# Substitutions in a nanobody against a bacterial repeat domain-containing protein

The target was a bacterial repeat domain-containing protein: MVLAALLVIVASAACDNGPMEAGERGHDESGEESNASLTKTDVFDQTRGGARLILRWNETEQAFVGTAENVTSGVIRRVRVEVHLSNGTELGPTTPTDLASGESMPVRLDARGQVFDRWSAHAEVG

The starting nanobody, numbered sequentially along its chain, was: EVQLVESGGGLVQAGGSLRLSCVASGIIKSMDVMAWYRQPPGNERDWVATITRSSTSYADSVKGRFTVSRDNAKNTLYLQMNSLEPEDTATYYCWDLFEDIWGQGTLVTVSS

The predicted pose of the binder on its target:
């Protein structure tokens, strides 16, 4: 995939469901995307395991918002999303959710009170 | 510069219908992901519906009653609201993910 440039260009809708929020306790670095390279004006747009995650920082909501979409012809099981902040905080994972072909779900990860300037995102399946 | 303008709000009796429009003006790079939000009086802004190129999704509270759609030739996003309830009273906003912009909102008041 063409890397950060593609991610910067794509914007997404703000979407949030209560089931998609995850209350993560504070945590040490657990080996996820420690390279928080996106700025607050960038859009993450990548497909992993057939799930296309589009996510951005929404200043009004103080949250990362977007969608995860199944772009395959089959069911994708246990789609879940994490965000890693430059301050070392991990947000998520969202509640694992199955997506039928062509189905999407809203993604919202609250970051109210967090101080950061960079971030990265990660969609997992299975 | 891109601007979003919502319209179609007003006063309606419970059980009634309204269709909201969100027109994007200016030079638009993409309307690939758009959303509707609403802010009830004295409350936080809540997500209502999202439309992508290939899918739509809805908050549980509006499923089966609201339908989001768009007309890309007119740069317009719609929200068809049926079977309105007093709890649907709110200012409705559209949001464009790509531009990270909000409209100024349109007020919907549902009276019993």
């Amino acid at each position: 995939m063409v890397l950060a440039a593609l991610l910067v260009i794509v914007a997404s809708a703000a979407c949030d469901n209560g089931p998609m929020e995850a209350g993560e306790r504070g945590h040490d670095e657990s080996g996820e995307e420690s390279n928080a390279s996106l700025t607050k004006t960038d859009v993450f747009d990548q497909t992993r395991g057939g799930a296309r995650l589009i996510l951005r920082w929404n200043e009004t909501e103080q949250a990362f918002v977007g969608t995860a979409e199944n772009v395959t012809s089959g069911v994708i099981r246990r789609v879940r999303v994490e965000v890693h902040l430059s301050n070392g905080t991990e947000l998520g994972p969202t509640t694992p959710t199955d997506l039928a072909s062509g189905e999407s779900m809203p993604v919202r990860l609250d970051a109210r009170g967090q101080v950061f300037d960079r971030w990265s995102a990660h969609a997992e399946v299975g | 510069e891109v601007q979003l303008v919502e319209s179609g709000g007003g006063l309606v009796q419970a059980g009634g219908s309204l269709r909201l429009s969100c027109v994007a003006s200016g030079i638009i790079k993409s309307m690939d992901v758009m959303a509707w939000y609403r802010q009830p009086p004295g409350n936080e802004r809540d997500w209502v519906a999202t439309i992508t190129r290939s899918s739509t999704s809805y908050a549980d509270s509006v499923k089966g009653r609201f339908t989001v759609s768009r007309d890309n030739a007119k740069n317009t996003l719609y929200l068809q609201m049926n079977s309105l309830e007093p709890e649907d009273t709110a200012t409705y906003y559209c949001w464009d993910l790509f531009e990270d912009i909000w409209g100024q909102g349109t007020l919907v008041t549902v009276s019993s």

All structures and outcomes were computed predictions, and none was confirmed by experiment.

## 1. Thr50Asp

The first substitution replaced Thr50 in the binder's CDR2, which only grazed target Thr67. Predicted affinity decreased sharply relative to the starting design. No reliable binding pose emerged, possibly because the new charge lacked a partner.

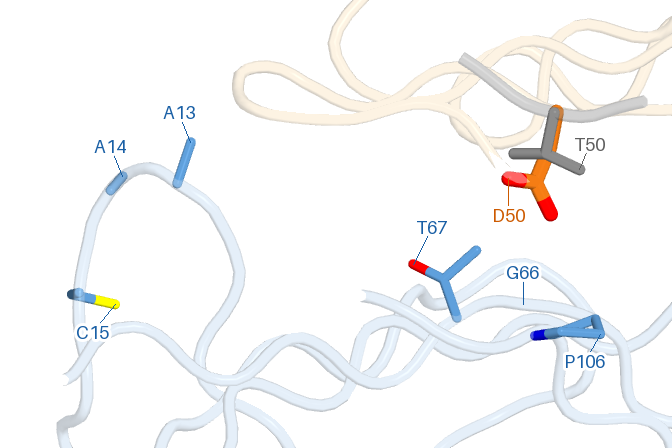
Thr50Asp near target Gly66, Thr67 and Pro106, with the old side chain gray, the new one orange and target residues blue. In every panel, a dashed line is a polar contact in that particular model; the description keeps to bonds found in a majority of the models.

## 2. Ala35Trp

Ala35 in CDR1, which made no consistent target contact, was enlarged to tryptophan. Predicted affinity was essentially unchanged, and alanine was retained. The indole lay against target Val65 and Gly66, and a shifted pose brought binder Arg45 and Thr52 onto target Thr60 and Thr67, respectively. These contacts did not explain the lack of benefit.

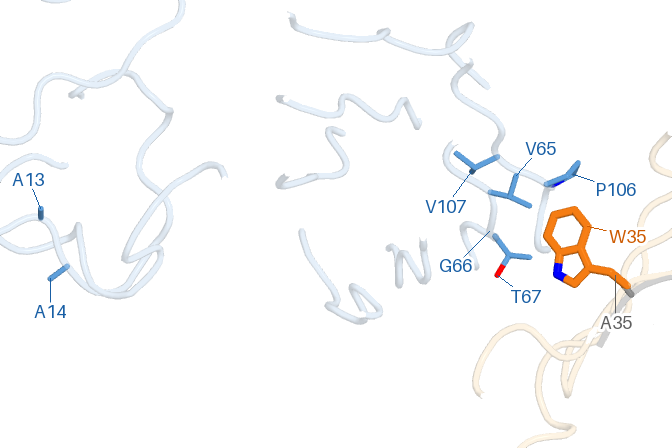
Ala35Trp with target Val65, Gly66 and Thr67.

## 3. Phe98Asp

Aspartate replaced CDR3 Phe98, which shared a backbone hydrogen bond with target Arg56. The modelled interface deteriorated severely, leaving no dependable pose. Since aspartate retains the same backbone groups, the side chain probably mattered too.

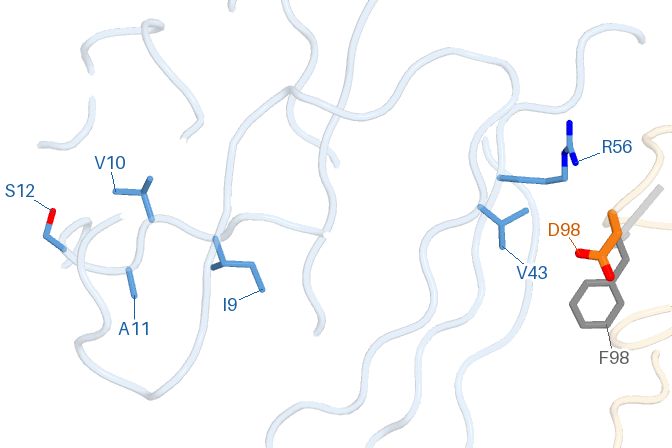
Phe98Asp with target Val43 and Arg56.

## 4. Ser55Asp

Ser55 in CDR2, hydrogen-bonded to target Ser104, was changed to aspartate. Predicted affinity increased, making this the best design so far. Asp55 kept a hydrogen bond to Ser104 and also engaged its backbone, while a shift in pose settled binder Thr52 against target Thr67. The branched carboxylate was probably better able to accept bonds from both hydroxyl and backbone amide.

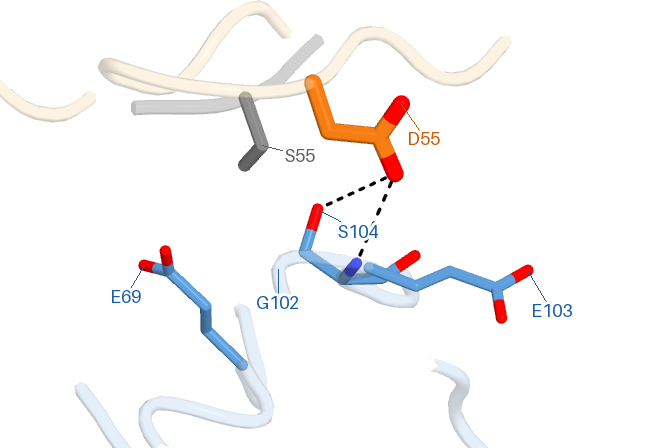
Ser55Asp with target Glu69, Gly102, Glu103 and Ser104.

## 5. Leu97Asp

With Asp55 carried forward, aspartate replaced CDR3 Leu97, which rested on target Val43, Ile54 and Arg56 and formed a backbone hydrogen bond with the arginine. A large decrease in predicted affinity followed. The binder could not be placed reliably, consistent with the cost of putting a charge against a largely nonpolar patch.

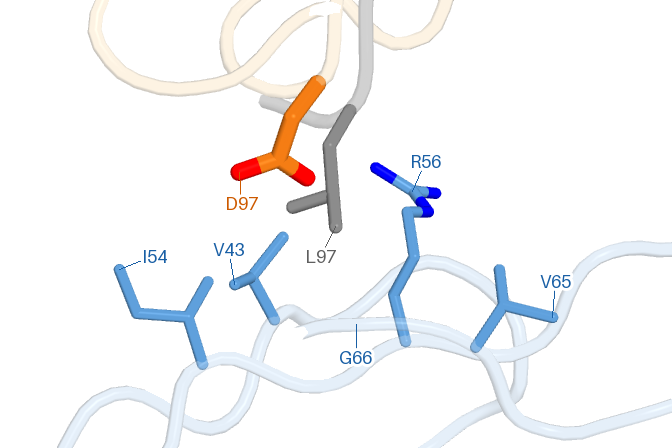
Leu97Asp, overlaid on the earlier pose, with target Val43, Ile54 and Arg56.

## 6. Trp95Leu

CDR3 Trp95, lying against target Arg56 and Val65, was reduced to leucine. The modelled interface deteriorated greatly, and no credible pose remained. Leucine presumably could not reproduce the broad aromatic surface that suits an arginine neighbour.

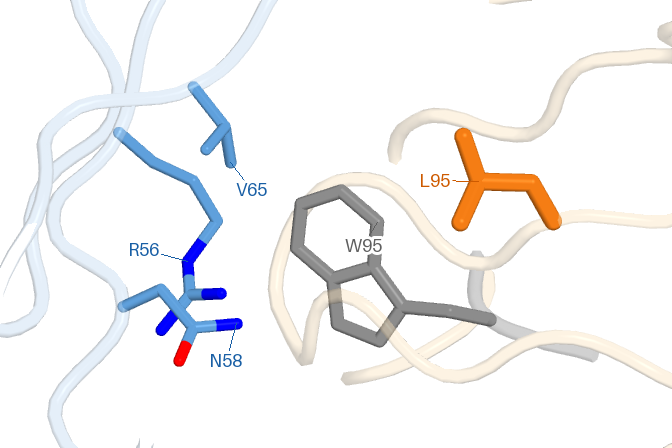
Trp95Leu with target Arg56, Asn58 and Val65.

## 7. Ser54Thr

Threonine replaced CDR2 Ser54, which hydrogen-bonded to target Glu69 and the backbone of target Gly102. Predicted affinity decreased steeply, and the pose became uncertain. Because the hydroxyl was preserved, the added methyl group may have crowded the site or altered the loop.

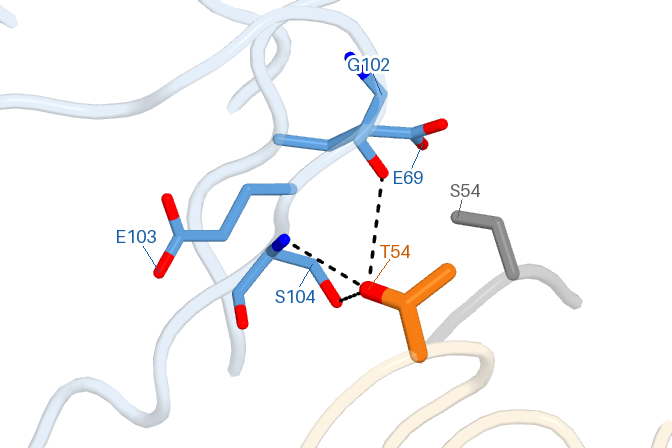
Ser54Thr with target Glu69 and Gly102.

## 8. Ser57Trp

CDR2 Ser57, in contact with target Pro106, was exchanged for tryptophan. The modelled interface improved, and Ser55Asp/Ser57Trp became the best design so far. The indole spanned target Thr67, Ser104, Met105 and Pro106, and binder Tyr37 gained hydrogen bonds to target Asn58 and Glu61. These gains apparently outweighed the loss of binder Trp47's contact with Pro106 and binder Ser54's bond to target Glu69.

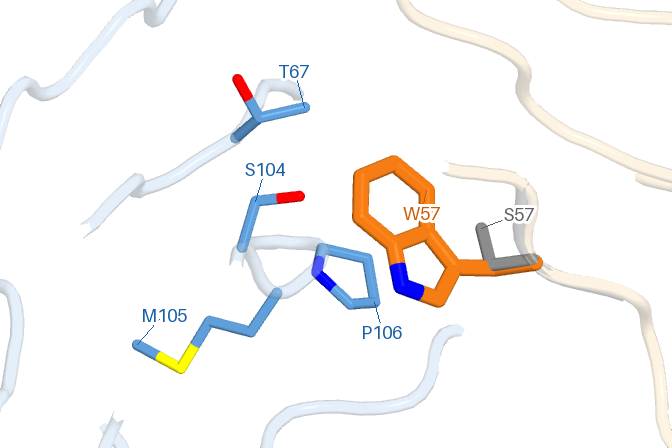
Ser57Trp, with the old binder overlaid on the new pose, beside target Thr67, Ser104, Met105 and Pro106.

## 9. Asp100Asn

CDR3 Asp100, which lay against target Arg56 and formed a salt bridge with it, was neutralized to asparagine. Predicted affinity held roughly steady, so aspartate stayed. Asn100 still touched Arg56 without the salt bridge, suggesting that the charge contributed little.

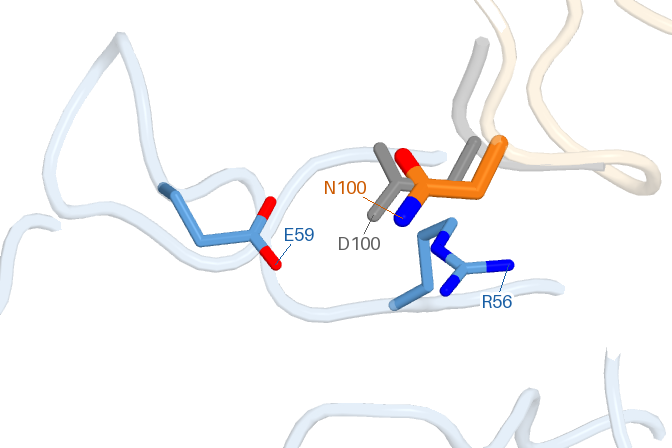
Asp100Asn with target Arg56 and Glu59.

## 10. Leu97Ile

Binder Leu97, seated on target Val43, Ile54 and Arg56, was swapped for its isomer. The result was a severe deterioration of the modelled interface, with no trustworthy pose. Hydrophobicity alone seemed insufficient, and branching nearer the main chain may have disturbed the backbone hydrogen bond to Arg56.

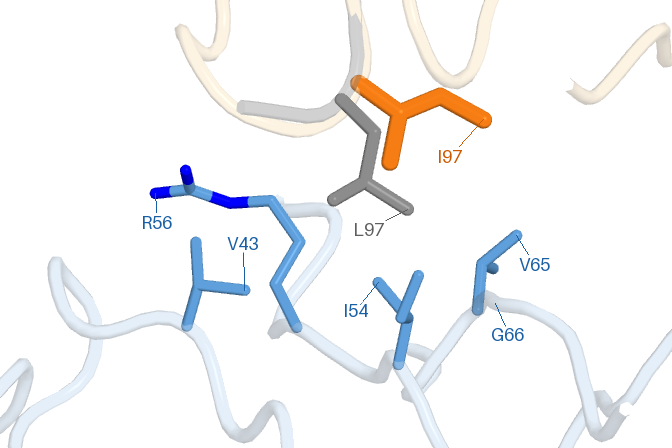
Leu97Ile, overlaid on the earlier pose, with target Val43, Ile54 and Arg56.

## 11. Asp100Phe

Phenylalanine replaced binder Asp100, the salt-bridge partner of target Arg56. Predicted affinity decreased drastically, and no well-defined complex was obtained. Since neutral asparagine had been tolerated, the ring's bulk or hydrophobicity was a likelier cause than the missing charge.

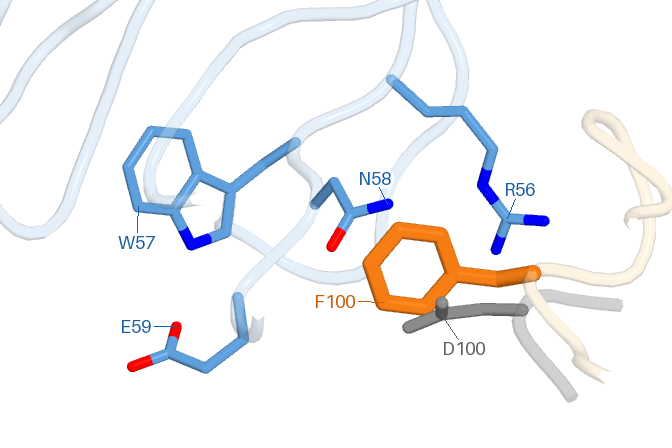
Asp100Phe with target Arg56, Trp57, Asn58 and Glu59.

## 12. Leu97Phe

This round placed an aromatic ring where binder Leu97 met target Val43, Ile54 and Arg56. The modelled interface deteriorated, though less than with aspartate or isoleucine. Phe97 preserved those contacts and the backbone hydrogen bond, and also reached target Leu55 and Gly66. The contacts did not account for the decline, but the variants together suggested a site fitted to leucine's shape.

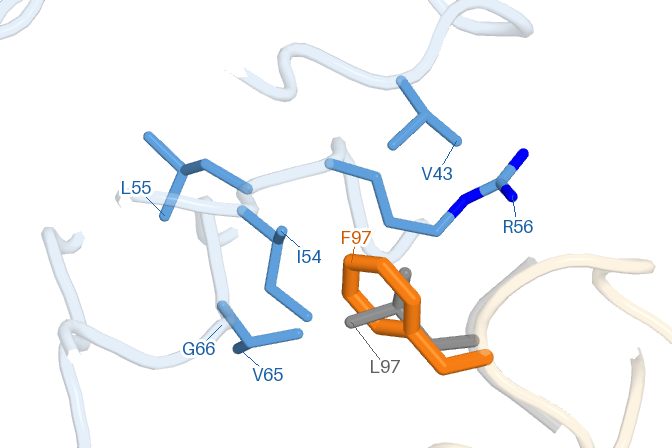
Leu97Phe with target Val43, Ile54, Leu55, Arg56 and Gly66.

## 13. Trp95Arg

Arginine replaced binder Trp95, which now touched target Arg56, Asn58 and Val65. Predicted affinity decreased greatly, and the binder's placement was unresolved. As with leucine, losing the indole was the likely cause, perhaps compounded by repulsion from Arg56.

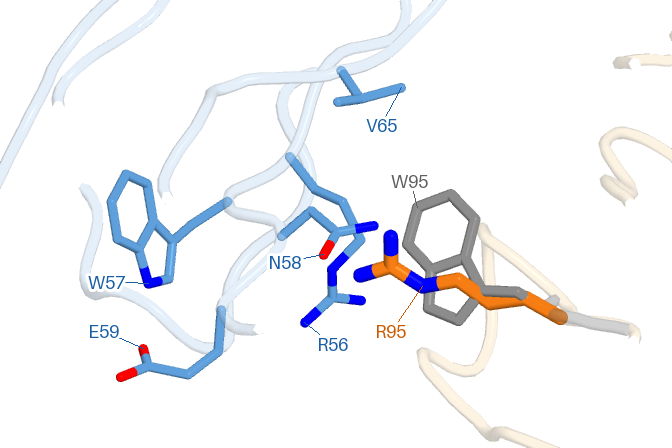
Trp95Arg, overlaid on the earlier pose, with target Arg56, Asn58 and Val65.

## 14. Trp57Thr

Binder Trp57, covering target Thr67, Ser104, Met105 and Pro106, was changed to threonine. Predicted affinity scarcely moved, and tryptophan was kept. Thr57 only brushed Ser104 and Pro106, while binder Tyr37 lost its hydrogen bonds and binder Arg45 left target Thr60. In apparent compensation, binder Trp47 returned to Pro106, and binder Thr52 and Ser54 hydrogen-bonded to target Glu69. The contacts left unclear why threonine matched tryptophan when serine had not.

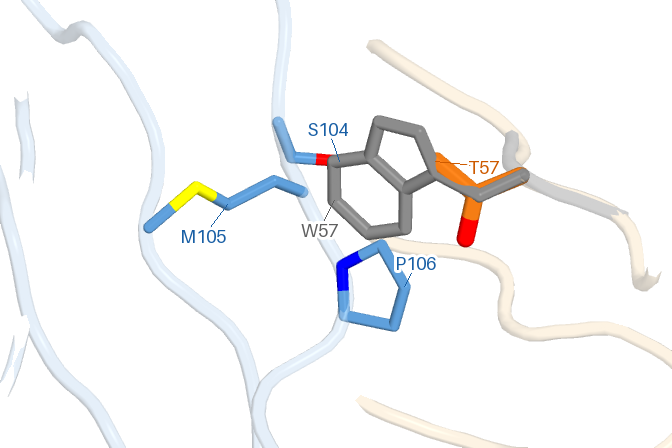
Trp57Thr, with the old binder overlaid on the new pose, beside target Ser104, Met105 and Pro106.

## 15. Thr52Pro

Proline replaced CDR2 Thr52, which leaned on target Thr67. Relative to the best design so far, the modelled interface deteriorated. Pro52 touched target Thr67 and Ser104, and binder Trp57 gained a hydrogen bond to the Ser104 backbone but left Thr67. Binder Tyr37 also lost its bond to target Asn58. Proline's rigidity may have forced a less favorable arrangement of the loop.

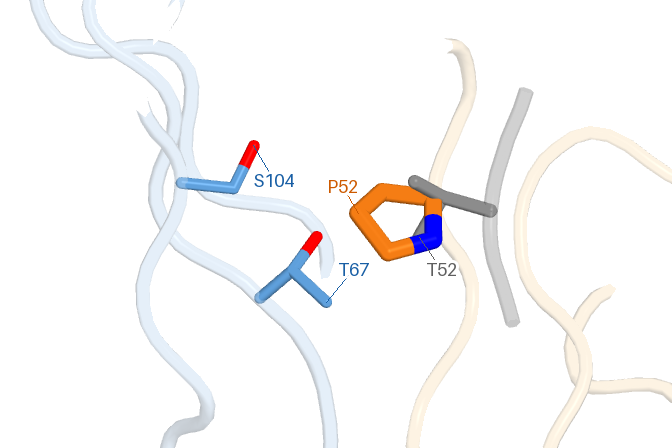
Thr52Pro with target Thr67 and Ser104.

## 16. Phe98Arg

Binder Phe98, which now contacted target Val43 and Ile54 besides its backbone hydrogen bond to target Arg56, was changed to arginine. Predicted affinity increased, and the substitution was kept. Arg98 retained the backbone bond and formed a salt bridge with target Asp45, despite lying near the positive target Arg52. Binder Leu97 traded target Ile54 for Val65, and binder Asp55 gained packing against target Ser104. Attraction to Asp45 plausibly explained the gain, and would also fit the poor result of aspartate here.

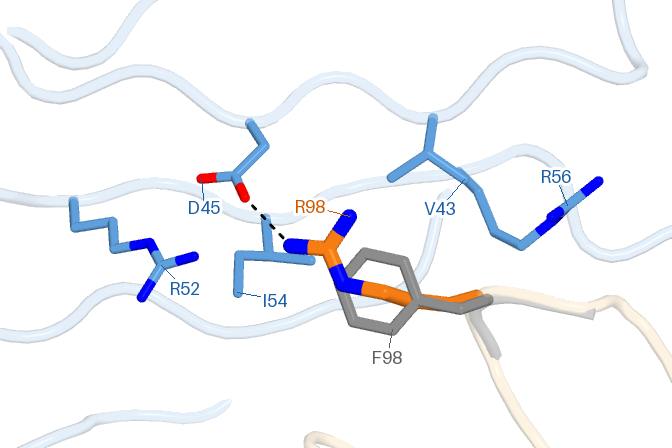
Phe98Arg with target Val43, Asp45, Arg52, Ile54 and Arg56.

## The best design and the target's preferences

The best design overall, with a modelled interface greatly improved over the start, was Ser55Asp/Ser57Trp/Phe98Arg: EVQLVESGGGLVQAGGSLRLSCVASGIIKSMDVMAWYRQPPGNERDWVATITRSDTWYADSVKGRFTVSRDNAKNTLYLQMNSLEPEDTATYYCWDLREDIWGQGTLVTVSS

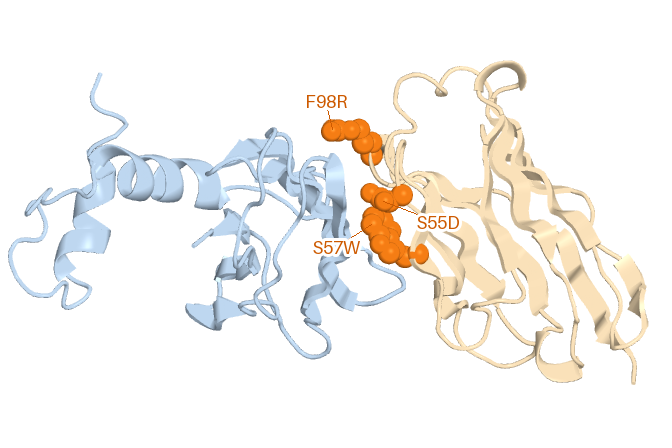
The final complex, with the target pale blue, the binder pale orange and the substituted side chains as orange spheres.

The predictions favored a CDR3 built around target Arg56: tryptophan at binder position 95, leucine at 97, arginine at 98 to reach target Asp45, and a compact polar residue, aspartate or asparagine, at 100. In CDR2 they favored aspartate at 55 to hydrogen-bond with target Ser104, threonine at 52 and serine at 54. At binder position 57, tryptophan spread across target Thr67 and Ser104 to Pro106, although threonine served about equally well. Framework Tyr37, never varied, supplied hydrogen bonds to target Asn58 and Glu61.

On the binder, the predictions disfavored aspartate at 50, 97 or 98, leucine or arginine at 95, proline at 52, and phenylalanine at 97 or 100. Even the conservative β-branched replacements, threonine at 54 and isoleucine at 97, sharply decreased predicted affinity.